# Minibinder variants against a Candidatus Accumulibacter protein

The target was a putative polyhydroxyalkanoic acid system protein from Candidatus Accumulibacter.

Target sequence: MSDISIRRQHGKTRAEARASAEHMASELQDEFDLDYVWDGDVMTFKRPGIVGELVLDKQEVTLDISLGLMLFALKPTIEREAHRFFDENFPA

Starting binder: SPLSPADRVILRGVLALFEEDKDELEAQVRFMRRLRRRLEAREGRSGEDEELIRELGRLARETEEEAREIENDIRRGRRRLR

Co-folded model of the target and the binder:
Amino acid sequence: MSDISIRRQHGKTRAEARASAEHMASELQDEFDLDYVWDGDVMTFKRPGIVGELVLDKQEVTLDISLGLMLFALKPTIEREAHRFFDENFPA
Amino acid sequence: SPLSPADRVILRGVLALFEEDKDELEAQVRFMRRLRRRLEAREGRSGEDEELIRELGRLARETEEEAREIENDIRRGRRRLR
């Protein structure tokens, strides 16, 4: 069970959705040192205290994040910022 | 007093765990400070954003202090092994 879960209808082609997710992942890597790898349409990402998964589907994108104990205290802040960042890269 | 061979093995294991704890704390300090910087760069910051900026600063400093305390314990333990 993840601590933060965001689901969004993306309305994009597969290529567009992949490009948006890649842009998001690259920015997170640059800013927060989140390492990521793709396996098909599933991206996993991690850093100390954060593990997550983004899944691209034909109509939907899903983001799930699990927080270590120390960062869990910041869950509301991280969730709010995750929603904002997600909206920037997958606008409704 | 000198450490037995068994005590040396135990101490090395404990120090390895302390190293992992210190590294985790330092990573979280970096995360908190980068998150704070992101909030600081936002135009049209709310009062809630300003409160979070202050809170992240406080937490980062407290966490950094904890990391320093662990570092001191590691140094002390390593001297005991020499």
């Amino acid at each position: 069970m993840s601590d933060i879960s965001i689901r969004r209808q993306h309305g994009k082609t597969r290529a567009e959705a992949r490009a948006s997710a890649e842009h998001m992942a690259s920015e997170l890597q640059d800013e927060f040192d989140l390492d990521y790898v793709w396996d098909g349409d599933v991206m996993t990402f991690k850093r100390p205290g954060i593990v997550g998964e983004l899944v691209l589907d034909k109509q939907e994108v899903t983001l799930d994040i699990s927080l270590g104990l120390m960062l869990f205290a910041l869950k509301p802040t991280i969730e709010r910022e995750a929603h904002r960042f997600f909206d920037e890269n997958f606008p409704a | 007093s000198p450490l037995s061979p068994a005590d040396r093995v135990i101490l090395r294991g404990v120090l390895a765990l302390f190293e992992e704890d210190k590294d985790e704390l330092e990573a979280q300090v970096r995360f908190m400070r980068r998150l704070r910087r992101r909030l600081e760069a936002r135009e049209g910051r709310s009062g809630e954003d300003e409160e979070l900026i202050r809170e992240l600063g406080r937490l980062a400093r407290e966490t950094e202090e904890e990391a320093r305390e662990i570092e001191n314990d590691i140094r002390r333990g390593r001297r005991r092994l020499r």

Nothing was tested at the bench; all structures and effects on binding are a model's predictions.

Mutant 1. What Leu35 to Tyr did to predicted binding was weaken it greatly against the reference (the best design so far, here the starting binder). Leu35, in the binder's first helix, had rested against target Phe32 and Glu81. With tyrosine, no reliable bound arrangement emerged, perhaps because the larger ring did not fit between them.

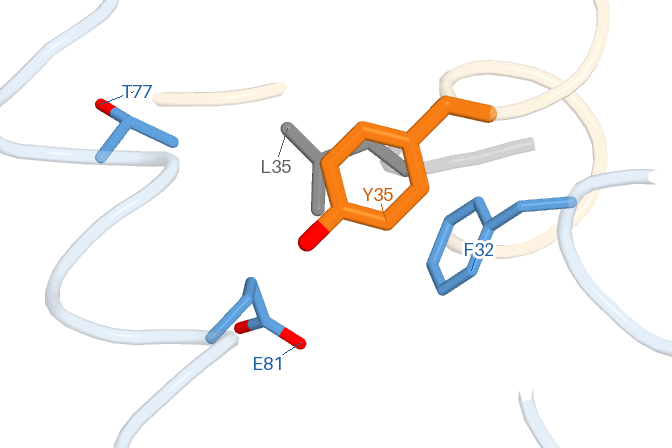
Leu35 to Tyr with target Phe32, Thr77 and Glu81; close-ups show the old side chain in gray, the new one in orange and target residues in blue. The close-ups each come from a single predicted structure, whose polar contacts are dashed; the discussion ignores those that don't recur across predictions.

Mutant 2. The binder was altered by Leu39 to Ile, and its predicted grip on the target tightened. Both side chains lay against target Glu81 from the first helix. Isoleucine branches closer to the backbone and may have fitted more snugly, but the contacts did not explain the gain. This mutant became the reference.

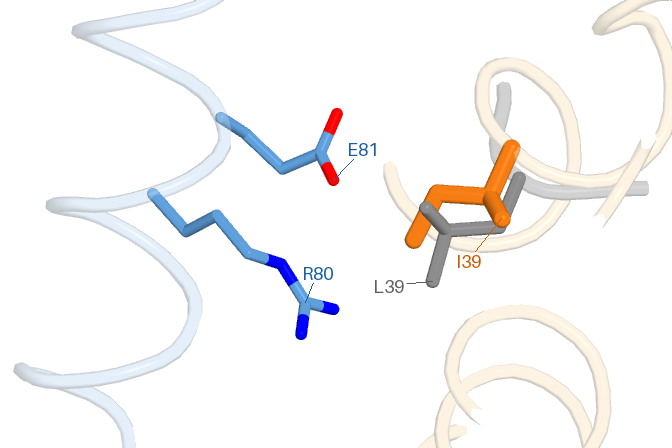
Leu39 to Ile, with target Arg80 and Glu81.

Mutant 3. Ala27 to Leu was predicted to bind more loosely than the reference. Ala27, in the first helix, had touched target Pro48 and hydrogen-bonded through its backbone to target Arg47. Leucine kept only the proline contact. Binder Gln28 also lost its hydrogen bonds to Arg47 and the Pro48 backbone, and binder Leu56 left target Leu74. A new contact between binder Glu24 and target Met70 did not compensate. The added bulk probably pushed the helix out of position.

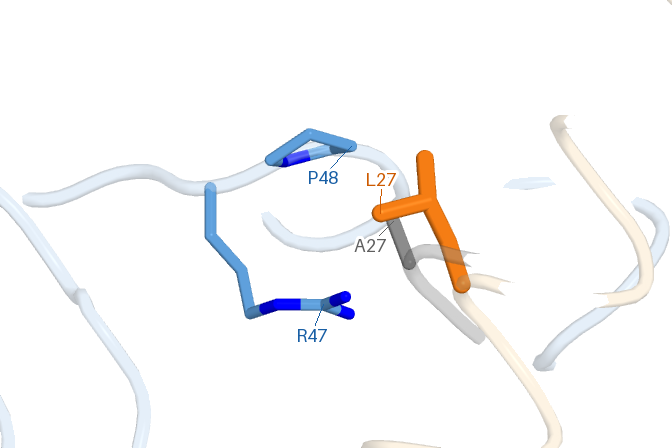
Ala27 to Leu, with target Arg47 and Pro48.

Mutant 4. With Leu25 to Ala, computed binding came out stronger than for the reference. Leucine at this first-helix position had packed against target Met70, whereas alanine only grazed it. Less contact is not an obvious benefit, though alanine favors helices and may have let the neighboring residues settle better. The swap was carried forward.

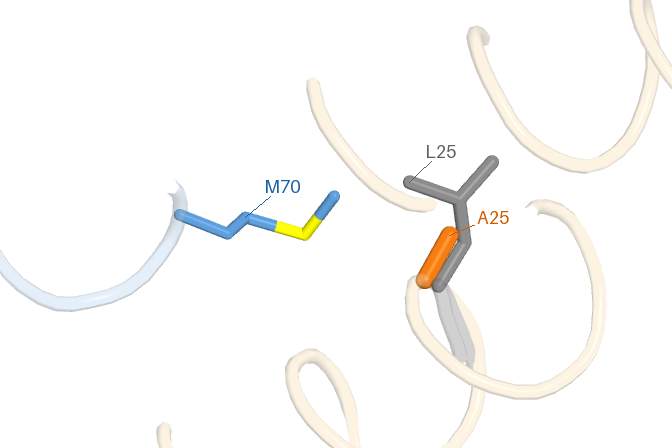
Leu25 to Ala, with target Met70.

Mutant 5. Together, Arg38 to Asn and Asp49 to Glu sharply weakened predicted binding. Arg38, in the first helix, had formed salt bridges with target Glu27 and Glu31 and lain against target Phe32 and Phe85. The short, neutral asparagine made only glancing contacts, and binder Arg34 lost its hydrogen bond to the backbone of target Glu31. In the second helix, Asp49 had sat near the like-charged target Glu81, while Glu49 just brushed target Arg84. The lost salt bridges were the likelier cause, although the pair did not separate the two effects.

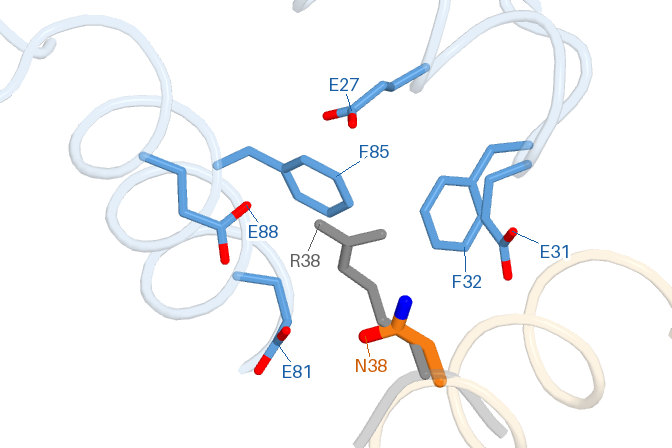
Arg38 to Asn, with target Glu27, Glu31, Phe32, Glu81, Phe85 and Glu88.

Mutant 6. The second helix was altered by Glu55 to Gln and Leu59 to Glu, and the modelled grip tightened. Glu55 had made no lasting contact, but the neutral glutamine lay against target Leu74 and hydrogen-bonded to target Thr77. Position 59 touched Leu74 both before and after. Moving the negative charge one turn along the helix may have suited this uncharged patch, but neither swap could be credited alone. Both entered the reference.

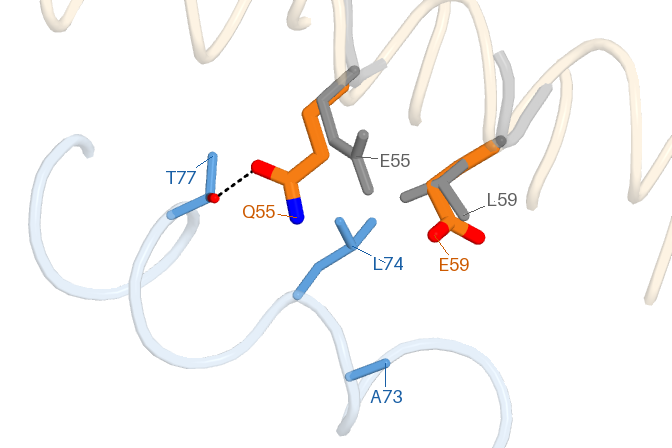
Glu55 to Gln and Leu59 to Glu, with target Ala73, Leu74 and Thr77.

Mutant 7. Ala27 to Trp was predicted to bind far more loosely than the reference. Tryptophan reached target Leu34, Arg47 and Ile50 and hydrogen-bonded to the backbone of target Phe32. However, the backbone bond from position 27 to Arg47 disappeared, as did both hydrogen bonds of binder Gln28. Binder Ala25 left target Met70, and binder Arg30 came near the like-charged Arg47. As with leucine, a larger side chain seemed to disrupt the polar contacts that alanine allowed.

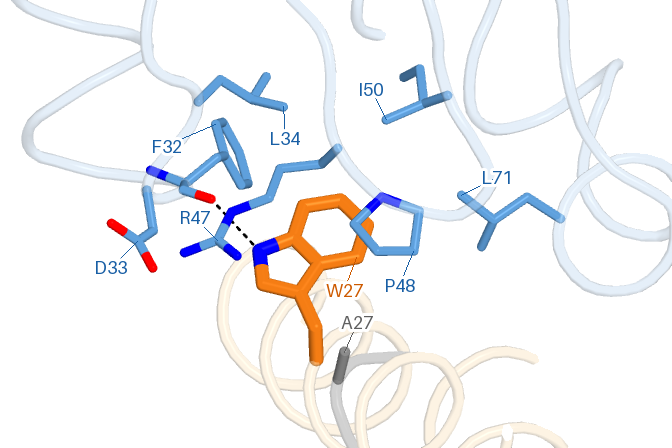
Ala27 to Trp, with target Phe32, Asp33, Leu34, Arg47, Pro48, Ile50 and Leu71.

Mutant 8. With Leu56 to Tyr, predicted binding came out much weaker than for the reference. Leu56, in the second helix, had made a hydrophobic contact with target Leu74. The mutant could not be placed on the target with confidence, so its contacts were unknown. A rigid ring with a polar tip may have been too much for the available space.

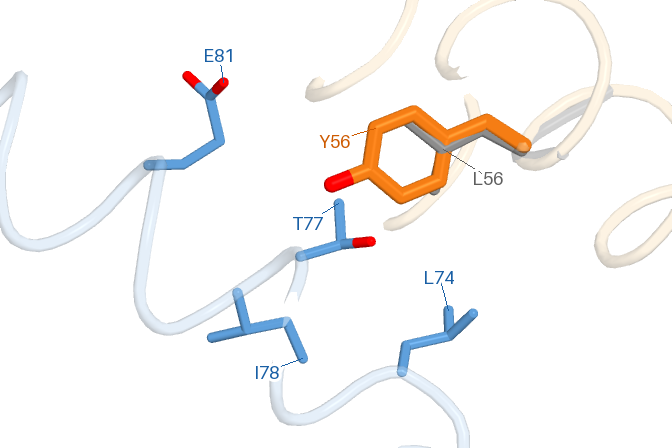
Leu56 to Tyr, with target Leu74, Thr77, Ile78 and Glu81.

Mutant 9. The combined effect of Asp21 to Glu and Leu52 to Ala was to strengthen predicted binding. Asp21 had no stable contact, and the longer glutamate only skimmed target Met70. In the second helix, Leu52 had pressed on target Thr77 and Arg80, which alanine scarcely reached. Binder Glu48 exchanged its salt bridge with Arg80 for a backbone hydrogen bond, and binder Gln55 gained a bond to the backbone of target Ala73. The smaller residue may have let the helix sit closer, though neither swap was tested alone. Both were kept.

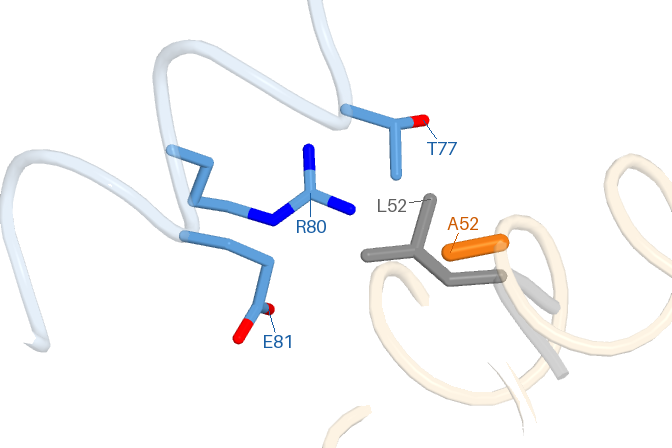
Leu52 to Ala, with target Thr77, Arg80 and Glu81.

Mutant 10. The binder was altered by Arg34 to Ala, and its predicted grip stayed about as it was. Arg34, in the first helix, had a salt bridge with target Asp33 and a hydrogen bond to the backbone of target Glu31. Alanine lost both but still touched target Phe32. These polar contacts apparently added little, as is common where water competes for them. The reference kept Arg34.

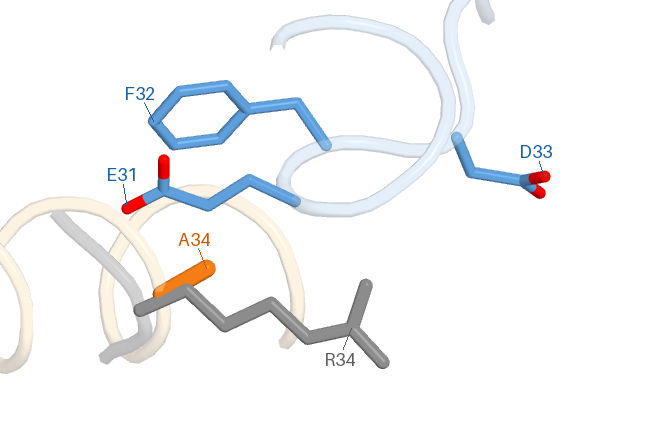
Arg34 to Ala, with target Glu31, Phe32 and Asp33.

Mutant 11. Arg38 to Gly was predicted to give a far looser complex than the reference. In the current reference, Arg38 bridged target Glu31 and Glu88 and leaned on target Phe85. Glycine held no contact, and binder Glu48 lost its backbone bond to target Arg80. This single swap showed that position 38 mattered in its own right, although glycine may also have destabilized the helix.

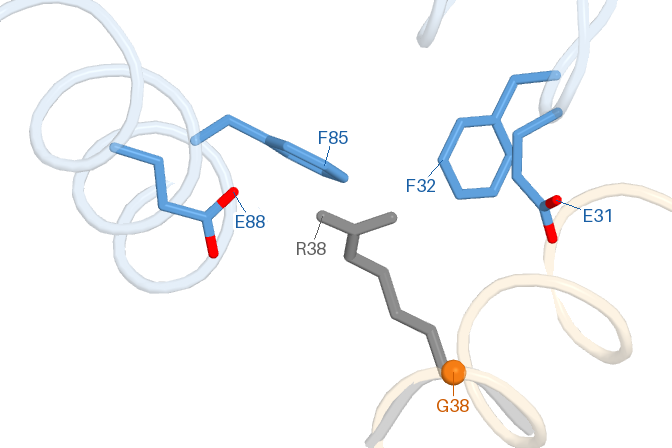
Arg38 to Gly, with target Glu31, Phe32, Phe85 and Glu88.

Mutant 12. With Arg38 to Ser, computed binding came out weaker than for the reference. Serine barely reached target Glu31 and Phe32, and the salt bridges, the contact with target Phe85 and binder Glu48's backbone bond were again lost. The drop was smaller than with glycine, but a hydroxyl apparently could not stand in for arginine's charge and reach.

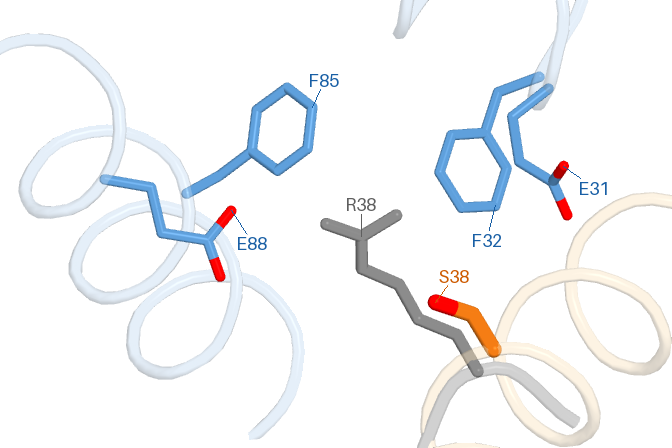
Arg38 to Ser, with target Glu31, Phe32, Phe85 and Glu88.

Mutant 13. What Arg38 to Leu and Asp49 to Trp did to predicted binding was reduce it severely. Leucine touched target Glu31 but formed no salt bridges and missed target Phe85. Tryptophan lay against target Arg80, giving up Asp49's salt bridge with target Arg84. Binder Ala52 gained contact with target Thr77, while binder Ile39 and Glu48 came off target Glu81 and Arg80, respectively. Hydrophobic residues seemed poorly matched to this charged surface, though the share of each swap was unclear.

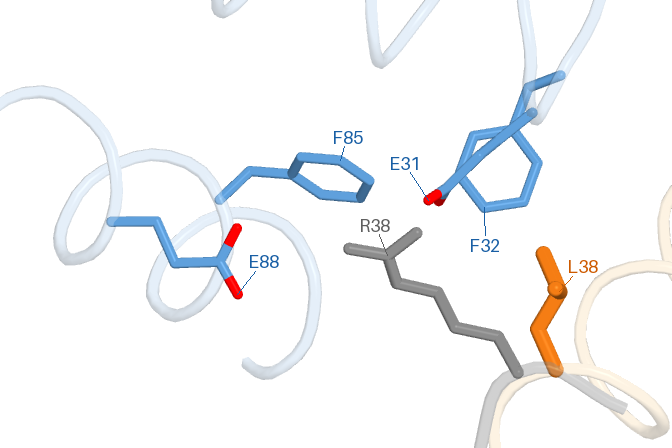
Arg38 to Leu, with target Glu31, Phe32, Phe85 and Glu88.

Mutant 14. The binder was altered by Arg34 to Ala and Leu56 to Ala, and its modelled grip was essentially unchanged. Ala34 again kept only target Phe32, and Ala56 hardly met target Leu74. Binder Met32 gained contact with target Leu71, and binder Leu35 and Ala52 with target Thr77. Meanwhile Leu35 left Phe32, and binder Glu48 and Gln55 each lost a hydrogen bond. Since Ala34 alone had been neutral, position 56 appeared to tolerate shrinking much better than enlargement to tyrosine. Neither swap was kept.

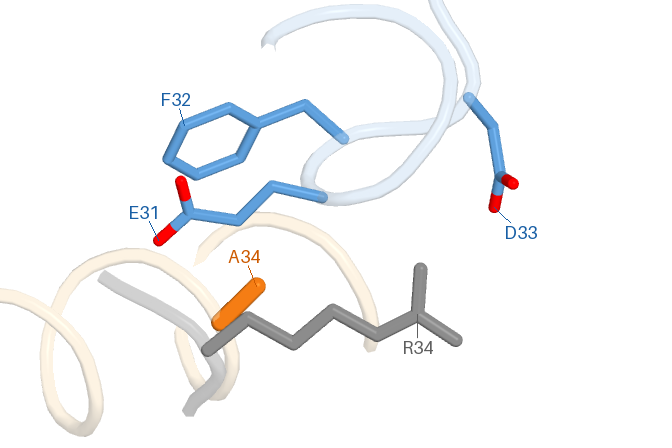
Arg34 to Ala, with target Glu31, Phe32 and Asp33.

Mutant 15. Gln55 to Asn was predicted to be about indistinguishable from the reference. Glutamine had touched target Leu74 and hydrogen-bonded to target Thr77 and the backbone of target Ala73. Asparagine, one carbon shorter, sustained none of this. Those contacts therefore seemed dispensable, which cautioned against crediting them for the gain in mutant 6. Gln55 stayed.

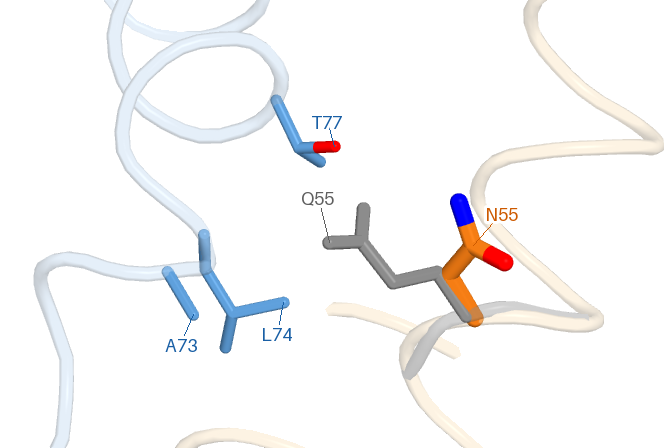
Gln55 to Asn, with target Ala73, Leu74 and Thr77.

Mutant 16. With Gln55 to Met and Glu59 to Arg, predicted binding came out weaker than for the reference. Methionine kept the contact with target Leu74 but not the hydrogen bonds. Glu59 had only grazed target Ala73 and Leu74, whereas arginine bonded to the backbone of target Met70, and binder Glu24 and Ala25 both lost contact with that methionine. Because Asn55 had shed the same hydrogen bonds harmlessly, the disturbance around Met70 was the more plausible cause, though neither swap was isolated.

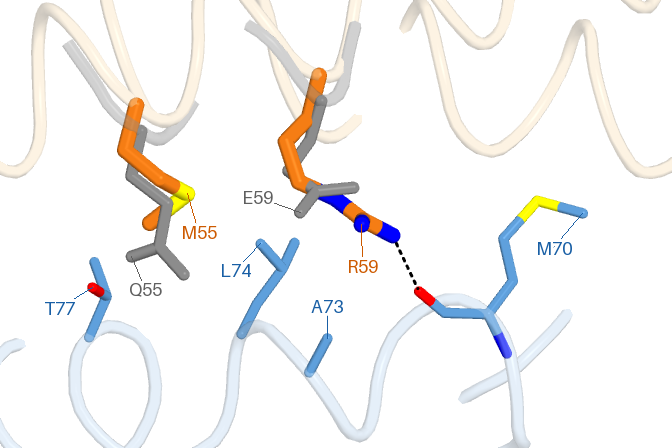
Gln55 to Met and Glu59 to Arg, with target Met70, Ala73, Leu74 and Thr77.

Mutant 17. What Glu48 to Met did to predicted binding was leave it much as it was. Glu48, in the second helix, had lain against target Arg80 and hydrogen-bonded to it through the backbone. Methionine kept only the packing, suggesting that neither the charge nor that bond was essential. The swap was not adopted.

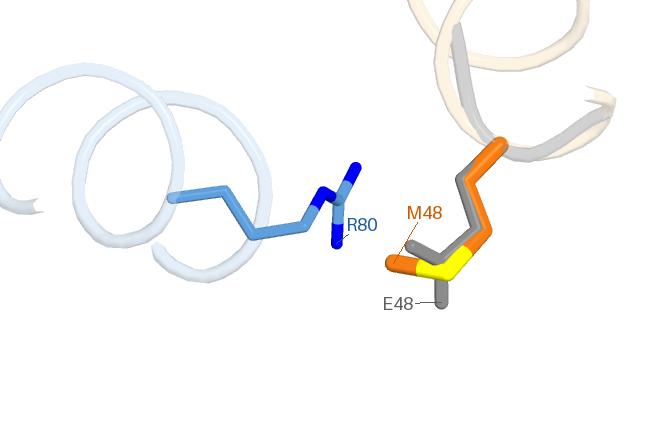
Glu48 to Met, with target Arg80.

Mutant 18. The binder was altered by Ala25 to Gly and Asp49 to Ser, and its predicted grip loosened. Ala25 packed against target Met70 in the current reference, and glycine kept only a trace of this. Serine escaped the repulsion from target Glu81 but lost the salt bridge with target Arg84. Binder Glu43 paired with Arg84 instead and binder Ala52 touched target Thr77, while binder Glu48 lost its hold on target Arg80. Either the lost contacts or glycine's flexibility within a helix could have been responsible.

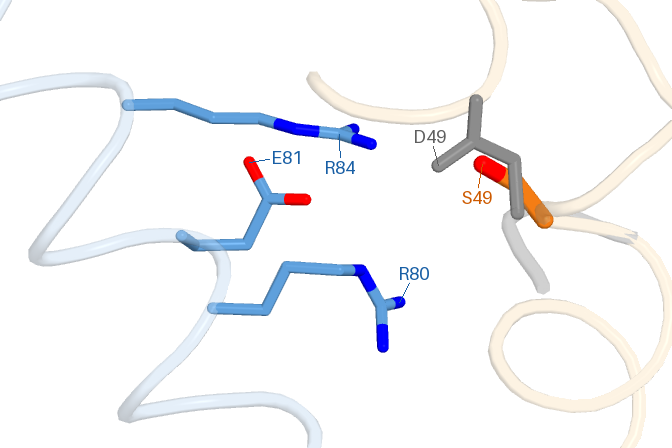
Asp49 to Ser, with target Arg80, Glu81 and Arg84.

The best design overall was mutant 9, which carried Asp21 to Glu, Leu25 to Ala, Leu39 to Ile, Leu52 to Ala, Glu55 to Gln and Leu59 to Glu. It was predicted to bind far better than the starting binder, with a confidently modelled interface.

Final binder: SPLSPADRVILRGVLALFEEEKDEAEAQVRFMRRLRRRIEAREGRSGEDEEAIRQLGREARETEEEAREIENDIRRGRRRLR

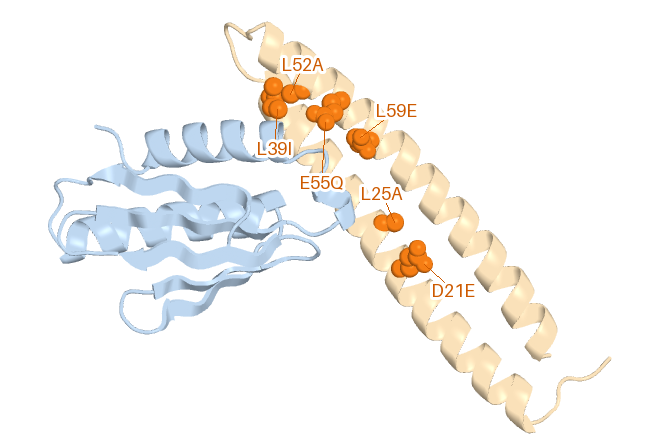
The whole final complex, with the target in pale blue, the binder in pale orange and side chains that differ from the start as orange spheres.

The predictions favored a binder whose first helix carried most of the interface. Binder Phe31 lay among target Phe32, Arg47, Ile50, Leu71 and Ile78, binder Met32 covered target Leu74, and binder Gln28 hydrogen-bonded to target Arg47 and Pro48. None of these three was swapped, so their importance was inferred from contacts. The clearest preferences in the binder were for a small residue at 27, leucine over tyrosine at 35, isoleucine over leucine at 39, alanine over leucine at 25, and a long, positive arginine at 38 to meet target Glu31, Glu88 and Phe85.

Binder Glu21, Ala52, Gln55 and Glu59 were favored only as members of pairs, and Asp49 was replaced only in pairs, all predicted to bind worse. Positions 34, 48, 55 and probably 56 each tolerated a swap that removed contacts. What the predictions disfavored most was a bulky aromatic residue at binder position 27, 35 or 56, and the loss of binder Arg38.